# Mutating an antibody against a PqqD family protein

The antibody Fv covers a mostly helical surface on a PqqD family protein from a Calditrichota bacterium. Acidic side chains dominate this patch, interspersed with basic and uncharged ones. All structures and binding effects described here are computed predictions, not measurements.

Target sequence: MHYNLDRLKNFVISDTGFIFDPSTGEILNTNEVGCDILRCLQEGITDIDDIKQRILEKYDVDERTADKDIREFIPVLINLGLISMEDS

Starting antibody: VH: EVQLVESGGGLVQPKGSLKLSCAASGFTFGDDSMNWVRQAPGKGLEWVARILYKDKGYVTYYADSVKDRFTISRDDSQSMLYLQMNNLKTEDTAMYYCVRTTFKYWGQGTSVTVSS VL: DIQMTQSPASLSASVGETVTITCRASGNLYNKVAWFQQKQGKSPQLLVYNANYLADGVPSRFSGSGSGTQYSLKINSLQPEDFGSYYCQHRSSNTRTFGGGTKLEIK

Here is the predicted structure of the unmutated complex.
């Protein structure tokens, strides 16, 4: 539960999956759910239940699907170096 | 289309029992946590009970007003939610709603009247 | 369990006015607050979730705010269809407790 989120601080996140890193000029693509997960992280929200609640309220998906999507997306972000685990 | 249809309401005497049912369709019922909410005539909404979905262990939670008298349960194979109500009191008189985890989808309600 | 106190219990207002409804909690809700509208004879409808996010299809004249133990729903420029009852709900624990409600009537 200890993530370094500094790289995400300045990302520009669209409503449709377009993500821009102004420091590098890189353009990344995800889907609408991925954008909302990134917005949660950008706001400092790392609690899985809080992220899940936001996804469930916005999208017409079941709870199991939201739980799965979030649990699978976080490791992807770590793997891409967009967030990192901190030793505590 | 998501549909939630409650049934099993009726007139019952104090200290009696009643079991409510909710038939769900239009979504994968077993993958959602579910709730019961009630509303006494002319009064506000009161959350009654919640049951988590299978991967969360079917854990249950209750409002203090109904704890130890009501039991929420589910049958995922039939897409059914239940509320067993025991030792009923006049203050349990209400419309009872079946509600999905986000509270975006509500049934039409089933009426319970507890009266001598 | 966290208690919710909603105020006012009733409110009269004219079309075009701005009104604010408040919920206070006995403990920190961490922005896990929802607001509902219920018109007479209908099931409640979600307006706001996570304190300040509008549900799909909800007009922008509705807004939520707050933090900690106090949260508010604001309705700008009241329309005739806005009269009815309003409820806050917390989701910060394993329960889903509602506030006592506010009946909004036309003046």
């Amino acid at each position: 539960m200890h993530y370094n989120l500094d790289r995400l601080k300045n990302f520009v996140i669209s409503d449709t999956g377009f993500i821009f890193d102004p420091s590098t000029g890189e353009i990344l693509n995800t889907n609408e759910v991925g954008c909302d997960i990134l917005r949660c992280l950008q706001e400092g929200i790392t609690d899985i239940d809080d992220i899940k609640q936001r996804i469930l309220e916005k999208y017409d998906v079941d709870e199991r699907t939201a739980d799965k999507d979030i649990r699978e997306f976080i490791p992807v972000l770590i793997n891409l170096g967009l967030i990192s685990m901190e030793d505590s | 289309e998501v549909q939630l249809v409650e049934s099993g309401g009726g007139l019952v005497q104090p200290k009696g029992s009643l079991k409510l049912s909710c038939a769900a369709s239009g979504f994968t019922f077993g993958d959602d946590s579910m709730n019961w909410v009630r509303q006494a005539p002319g009064k506000g909404l009161e959350w009654v009970a919640r049951i988590l979905y299978k991967d969360k262990g079917y854990v249950t939670y209750y409002a203090d007003s109904v704890k130890d008298r009501f039991t929420i349960s589910r049958d995922d194979s039939q897409s059914m939610l239940y509320l067993q109500m025991n030792n009923l009191k006049t203050e349990d008189t209400a419309m009872y709603y079946c509600v999905r985890t986000t509270f975006k989808y509500w049934g039409q309600g089933t009426s319970v009247t507890v009266s001598s | 369990d966290i208690q919710m106190t909603q105020s006012p219990a009733s409110l009269s207002a004219s079309v075009g006015e701005t009104v604010t409804i408040t919920c206070r909690a006995s403990g920190n809700l961490y922005n896990k607050v929802a607001w509902f509208q219920q018109k007479q004879g209908k099931s409640p409808q979600l307006l706001v979730y996570n304190a300040n996010y509008l549900a799909d299809g909800v007009p922008s004249r509705f807004s939520g705010s707050g933090s900690g133990t106090q949260y508010s729903l604001k309705i700008n420029s009241l329309q005739p269809e806005d009269f009815g009852s309003y409820y806050c709900q917390h989701r910060s624990s394993n329960t889903r407790t509602f506030g006592g409600g506010t009946k909004l009537e036309i003046k």

Numbering runs sequentially along each chain. Antibody residues are labelled heavy or light, and unlabelled residues belong to the target. Each trial is compared with the parent sequence, the best design up to that point.

## 1. What do heavy D55S and light K32S do?

Result: Predicted binding is about the same, and neither mutation is kept. Heavy D55 in CDR-H2 forms a salt bridge with R64, and light K32 in CDR-L1 rests against D50. Neither serine holds a steady contact. Hydrogen bonds from heavy Y53 to D67 and from heavy K104 to the E57 backbone also disappear, so these contacts seem dispensable in this setting.

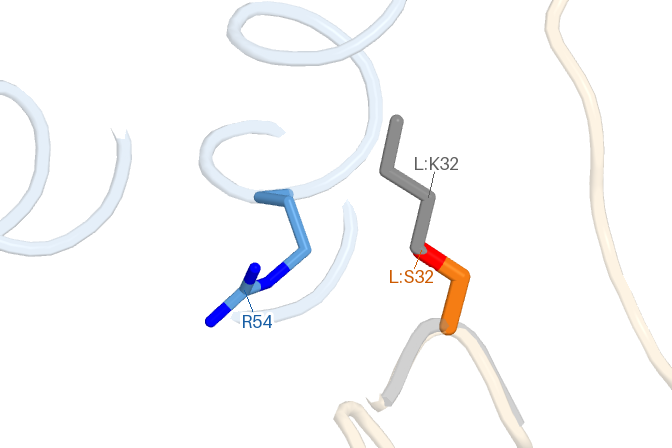
Light K32S near target R54, with the old binder overlaid on the new pose; close-ups show old side chains gray, new ones orange and target residues blue. Each close-up shows one of several predicted models, with close polar atoms joined by dashes; the text goes by what most predictions agree on, which may be fewer bonds.

## 2. How does light K32N fare?

Result: The model sees no real difference, so the lysine stays. Asparagine, shorter and neutral, only grazes D50 and R54. The lysine's packing on D50 appears to contribute little at this stage.

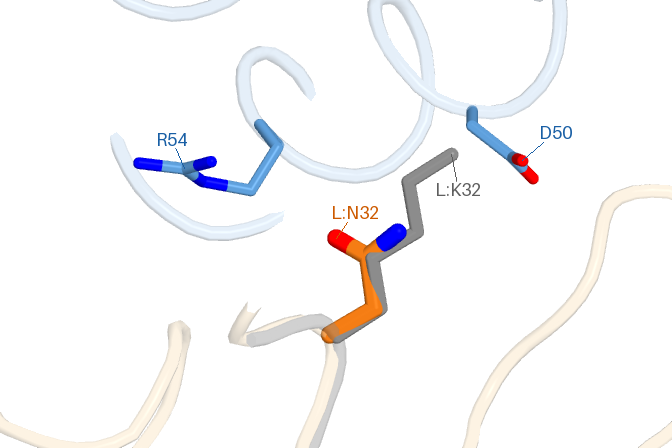
Light K32N with target D50 and R54, the old binder overlaid on the new pose.

## 3. What happens with light Y49R in the framework?

Result: The variant is predicted to bind worse and is dropped. Tyrosine lies against R54 and E57. Arginine gains a salt bridge with E57 but puts a positive charge beside R54, while light Y53 loses its hydrogen bond to R54. Repulsion may outweigh the new ion pair.

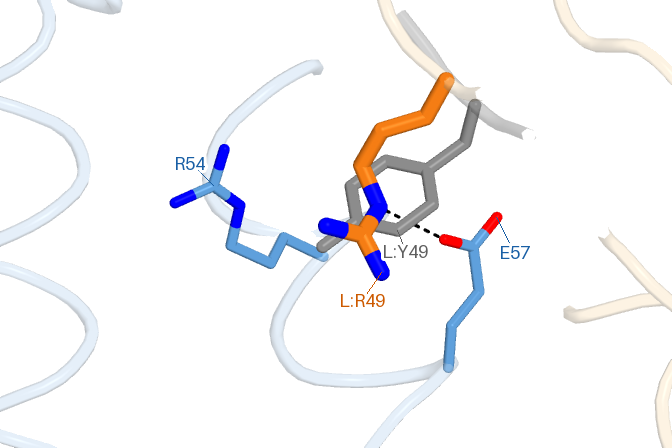
Light Y49R with target R54 and E57, the old binder overlaid on the new pose.

## 4. What does heavy Y105T change?

Result: Computed binding hardly shifts, and the parent sequence stands. This CDR-H3 tyrosine hydrogen-bonds to D60, whereas the shorter threonine makes no lasting contact. That bond is probably of little value.

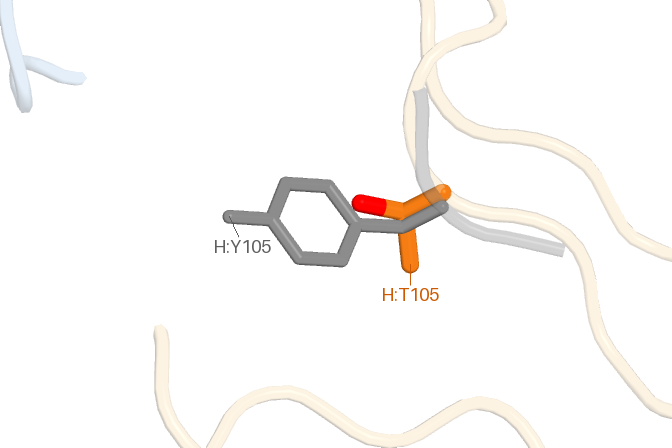
Heavy Y105T, the old binder overlaid on the new pose, with no target residue near enough to draw.

## 5. What is the effect of heavy D31N in CDR-H1?

Result: By the model, this design is more likely to bind, and it becomes the parent sequence. The aspartate sits against D62, acid beside acid. Asparagine has a similar shape but no charge, and it hydrogen-bonds to D62. It keeps the packing on D62 and R64 and the backbone bond to R64, though not the one to E63. Trading repulsion for a hydrogen bond plausibly explains the gain, even though heavy D32 now lies near D62.

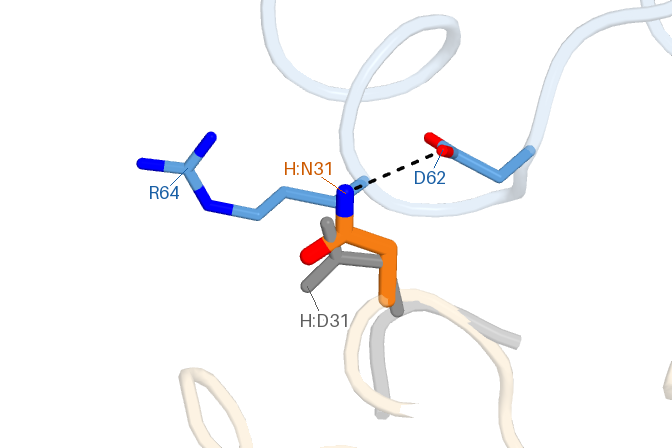
Heavy D31N with target D62 and R64.

## 6. How do light N50V and light Y53R fare in CDR-L2?

Result: The pair is computed to be roughly neutral and is not retained. Valine loses the asparagine's hydrogen bond to the D50 backbone and merely brushes Q53. Arginine replaces the tyrosine's hydrogen bonds to E43 and R54 with a salt bridge to E43, but brings like charge near R54. Elsewhere, light R91 pairs with E57 and heavy K56 releases D67. Gains and losses may cancel.

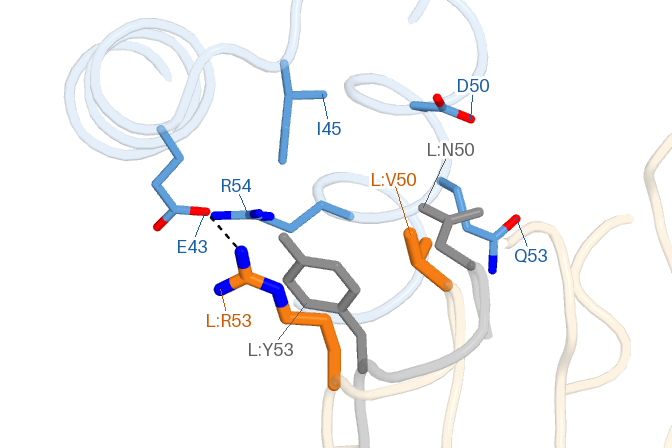
Light Y53R and light N50V with target E43, I45, D50, Q53 and R54.

## 7. What follows from heavy S33D with heavy D55G?

Result: The combination is computed to be unfavorable and is discarded. Heavy S33 in CDR-H1 hydrogen-bonds to E63 through its backbone and side chain. Aspartate loses that bonding and presses a negative charge against E63, while glycine gives up the R64 salt bridge. Since trial 1 tolerates losing that bridge, the aspartate is the likelier cause, though it is not tested alone.

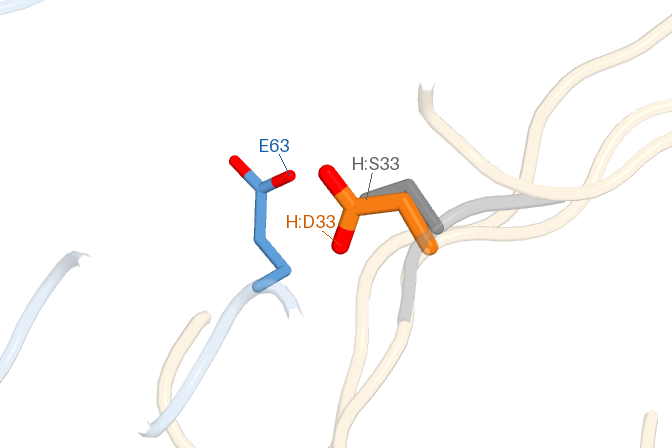
Heavy S33D with target E63.

## 8. What does light K32R do?

Result: Predicted binding is essentially unchanged, and the parent sequence remains. In this parent's model, the lysine already forms salt bridges with D47 and D50. Arginine preserves the charge and the partners.

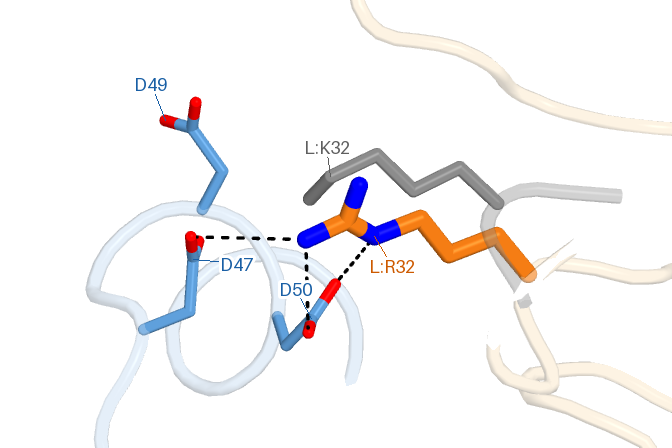
Light K32R with target D47, D49 and D50.

## 9. How does heavy T102I fare in CDR-H3?

Result: The design is predicted to bind better, so the mutation is carried forward. Threonine packs against Q53 and L56, and isoleucine extends that contact to E57. A larger, nonpolar side chain probably suits the leucine and the neighboring side chains' carbon stems. Meanwhile, light R91 gains a salt bridge with D50, and light Y53 loses its hydrogen bond to R54.

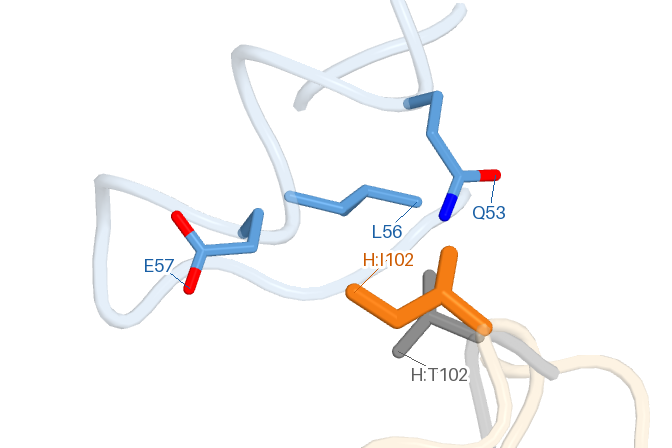
Heavy T102I with target Q53, L56 and E57.

## 10. What happens when light K32R accompanies light D56N?

Result: Together they are computed to be favorable, and both enter the parent sequence. Arginine keeps the D47 and D50 salt bridges and adds packing on D50. In CDR-L2, asparagine retains the backbone hydrogen bond to E57 while removing a negative charge near that acid. Either change could help. Light K32R alone is neutral in trial 8, but on a different parent, so the credit cannot be assigned.

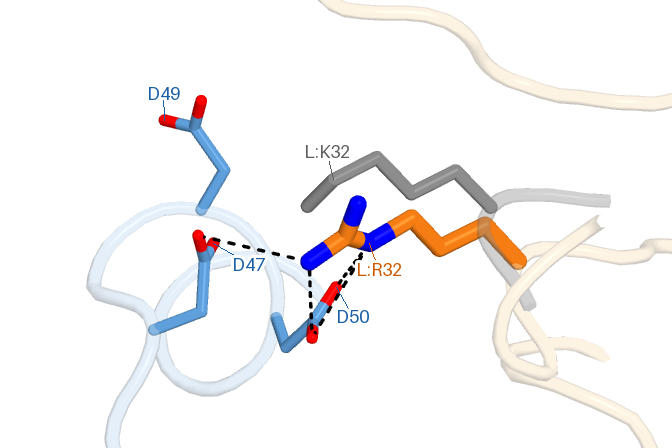
Light K32R with target D47, D49 and D50.

## 11. What does heavy D55E change?

Result: By the model, binding is about as likely as before, and the aspartate stays. The longer glutamate keeps the R64 salt bridge and also leans against R64. As in trial 1, the position appears tolerant.

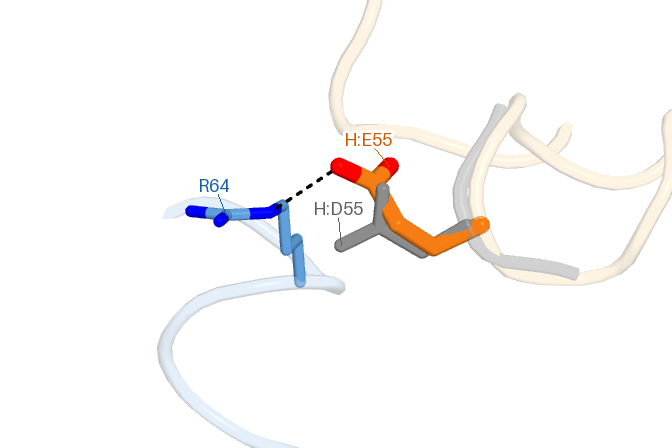
Heavy D55E with target R64.

## 12. What is the effect of light R32H?

Result: The model rates this variant less likely to bind, so arginine remains. Histidine, shorter and usually neutral, leaves only a hydrogen bond to D50 in place of the D47 and D50 salt bridges. Those bridges probably matter now. Trials 1 and 2 tolerate neutral residues here, but their parent shows no such bridges to lose.

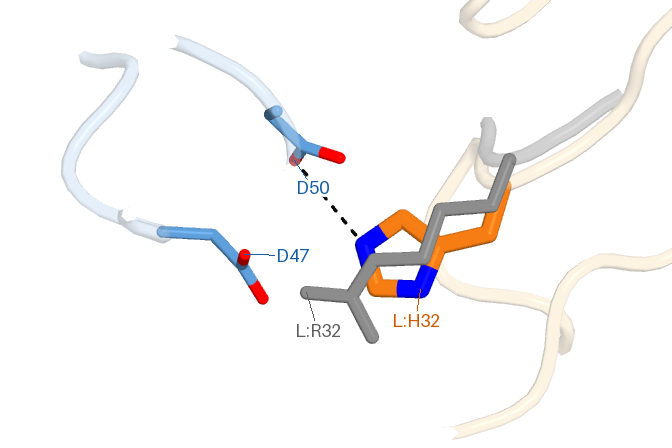
Light R32H with target D47 and D50.

## 13. How does light R91E fare in CDR-L3?

Result: It is predicted to bind far worse and is rejected. Arginine pairs with D50 and rests on Q53, whereas glutamate only skims Q53. Light R32 also stops packing on D50, and light A55 on E57. Reversing the charge near an acidic patch seems to unsettle neighboring contacts too.

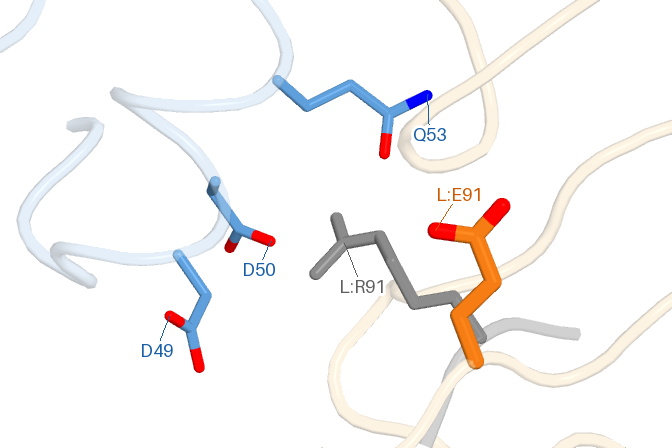
Light R91E with target D49, D50 and Q53.

## 14. What does heavy K56R do in CDR-H2?

Result: The mutation is computed to be unfavorable and is not kept. Both side chains form a salt bridge with D67, but lysine lies near the positive K52 and arginine near the positive R71. Light R91 also loses its packing on Q53. The bulkier group may fit less well, although the contacts give no clear explanation.

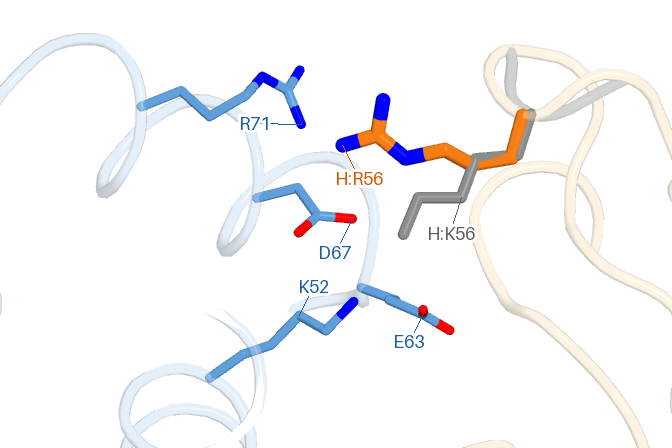
Heavy K56R with target K52, E63, D67 and R71.

## 15. What follows from heavy Y53F with light R91Y?

Result: This variant is far less likely to bind, by the model, and the parent sequence stands. In CDR-H2, phenylalanine still packs on E63 and R64 but lacks the hydroxyl that bonds to D67. The new light-chain tyrosine keeps contact with Q53 but cannot form the D50 salt bridge. Heavy K104 also loses its salt bridge with E57. Trial 13 points toward the missing arginine, but the heavy-chain mutation may contribute.

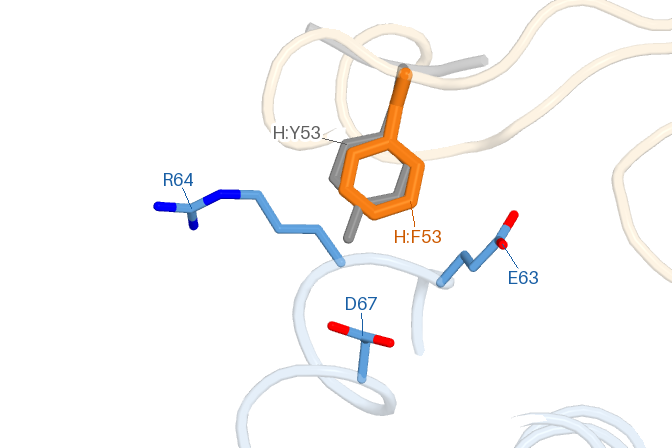
Heavy Y53F with target E63, R64 and D67.

## 16. What do heavy Y53E and light L54A do?

Result: Predicted binding is far worse, and both are dropped. The model finds no reliable arrangement of the complex, so new contacts cannot be read. In the parent, heavy Y53 engages E63, R64 and D67, while light L54 in CDR-L2 scarcely reaches E57. Replacing the ring with an acid near E63 and D67 is a plausible cause, but the mutations are not separated.

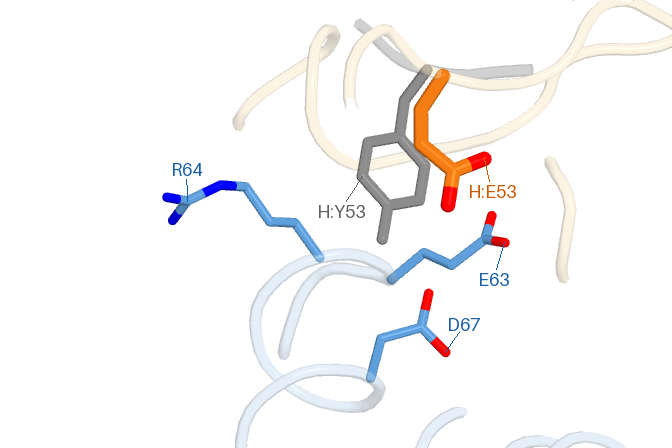
Heavy Y53E with target E63, R64 and D67, the variant overlaid on the earlier design's pose.

## Which design comes out ahead?

The best design comes from trial 10 and carries heavy D31N, heavy T102I, light K32R and light D56N. It is predicted to bind far better than the starting antibody, with a confidently modelled interface.

Final antibody: VH: EVQLVESGGGLVQPKGSLKLSCAASGFTFGNDSMNWVRQAPGKGLEWVARILYKDKGYVTYYADSVKDRFTISRDDSQSMLYLQMNNLKTEDTAMYYCVRTIFKYWGQGTSVTVSS VL: DIQMTQSPASLSASVGETVTITCRASGNLYNRVAWFQQKQGKSPQLLVYNANYLANGVPSRFSGSGSGTQYSLKINSLQPEDFGSYYCQHRSSNTRTFGGGTKLEIK

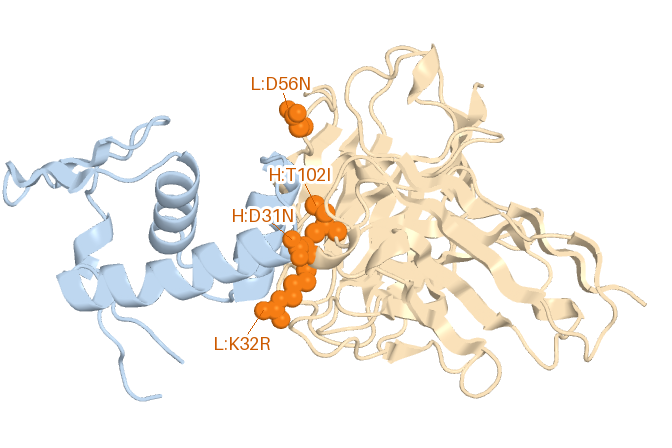
The final complex, with the target pale blue, the antibody pale orange and the side chains that differ from the start as orange spheres.

## What does this target want from a binder?

The predictions favor positive side chains facing D47 and D50, especially arginine at light 91 and, in the later designs, arginine over histidine at light 32. They also favor nonpolar isoleucine at heavy 102 against Q53, L56 and E57.

Around D62 and E63, the preference is for neutral hydrogen-bonding residues: asparagine at heavy 31 and probably serine at heavy 33. Lysine at heavy 56 is preferred to arginine opposite D67. Tyrosine is worth keeping at light 49 and, on evidence from paired mutations only, at heavy 53. Heavy 55 and heavy 105 appear more forgiving.

The modelled outcomes argue against adding acids beside D50, E63 or D67. Positive charge needs careful placement too: next to R54, even a new salt bridge does not bring a predicted gain.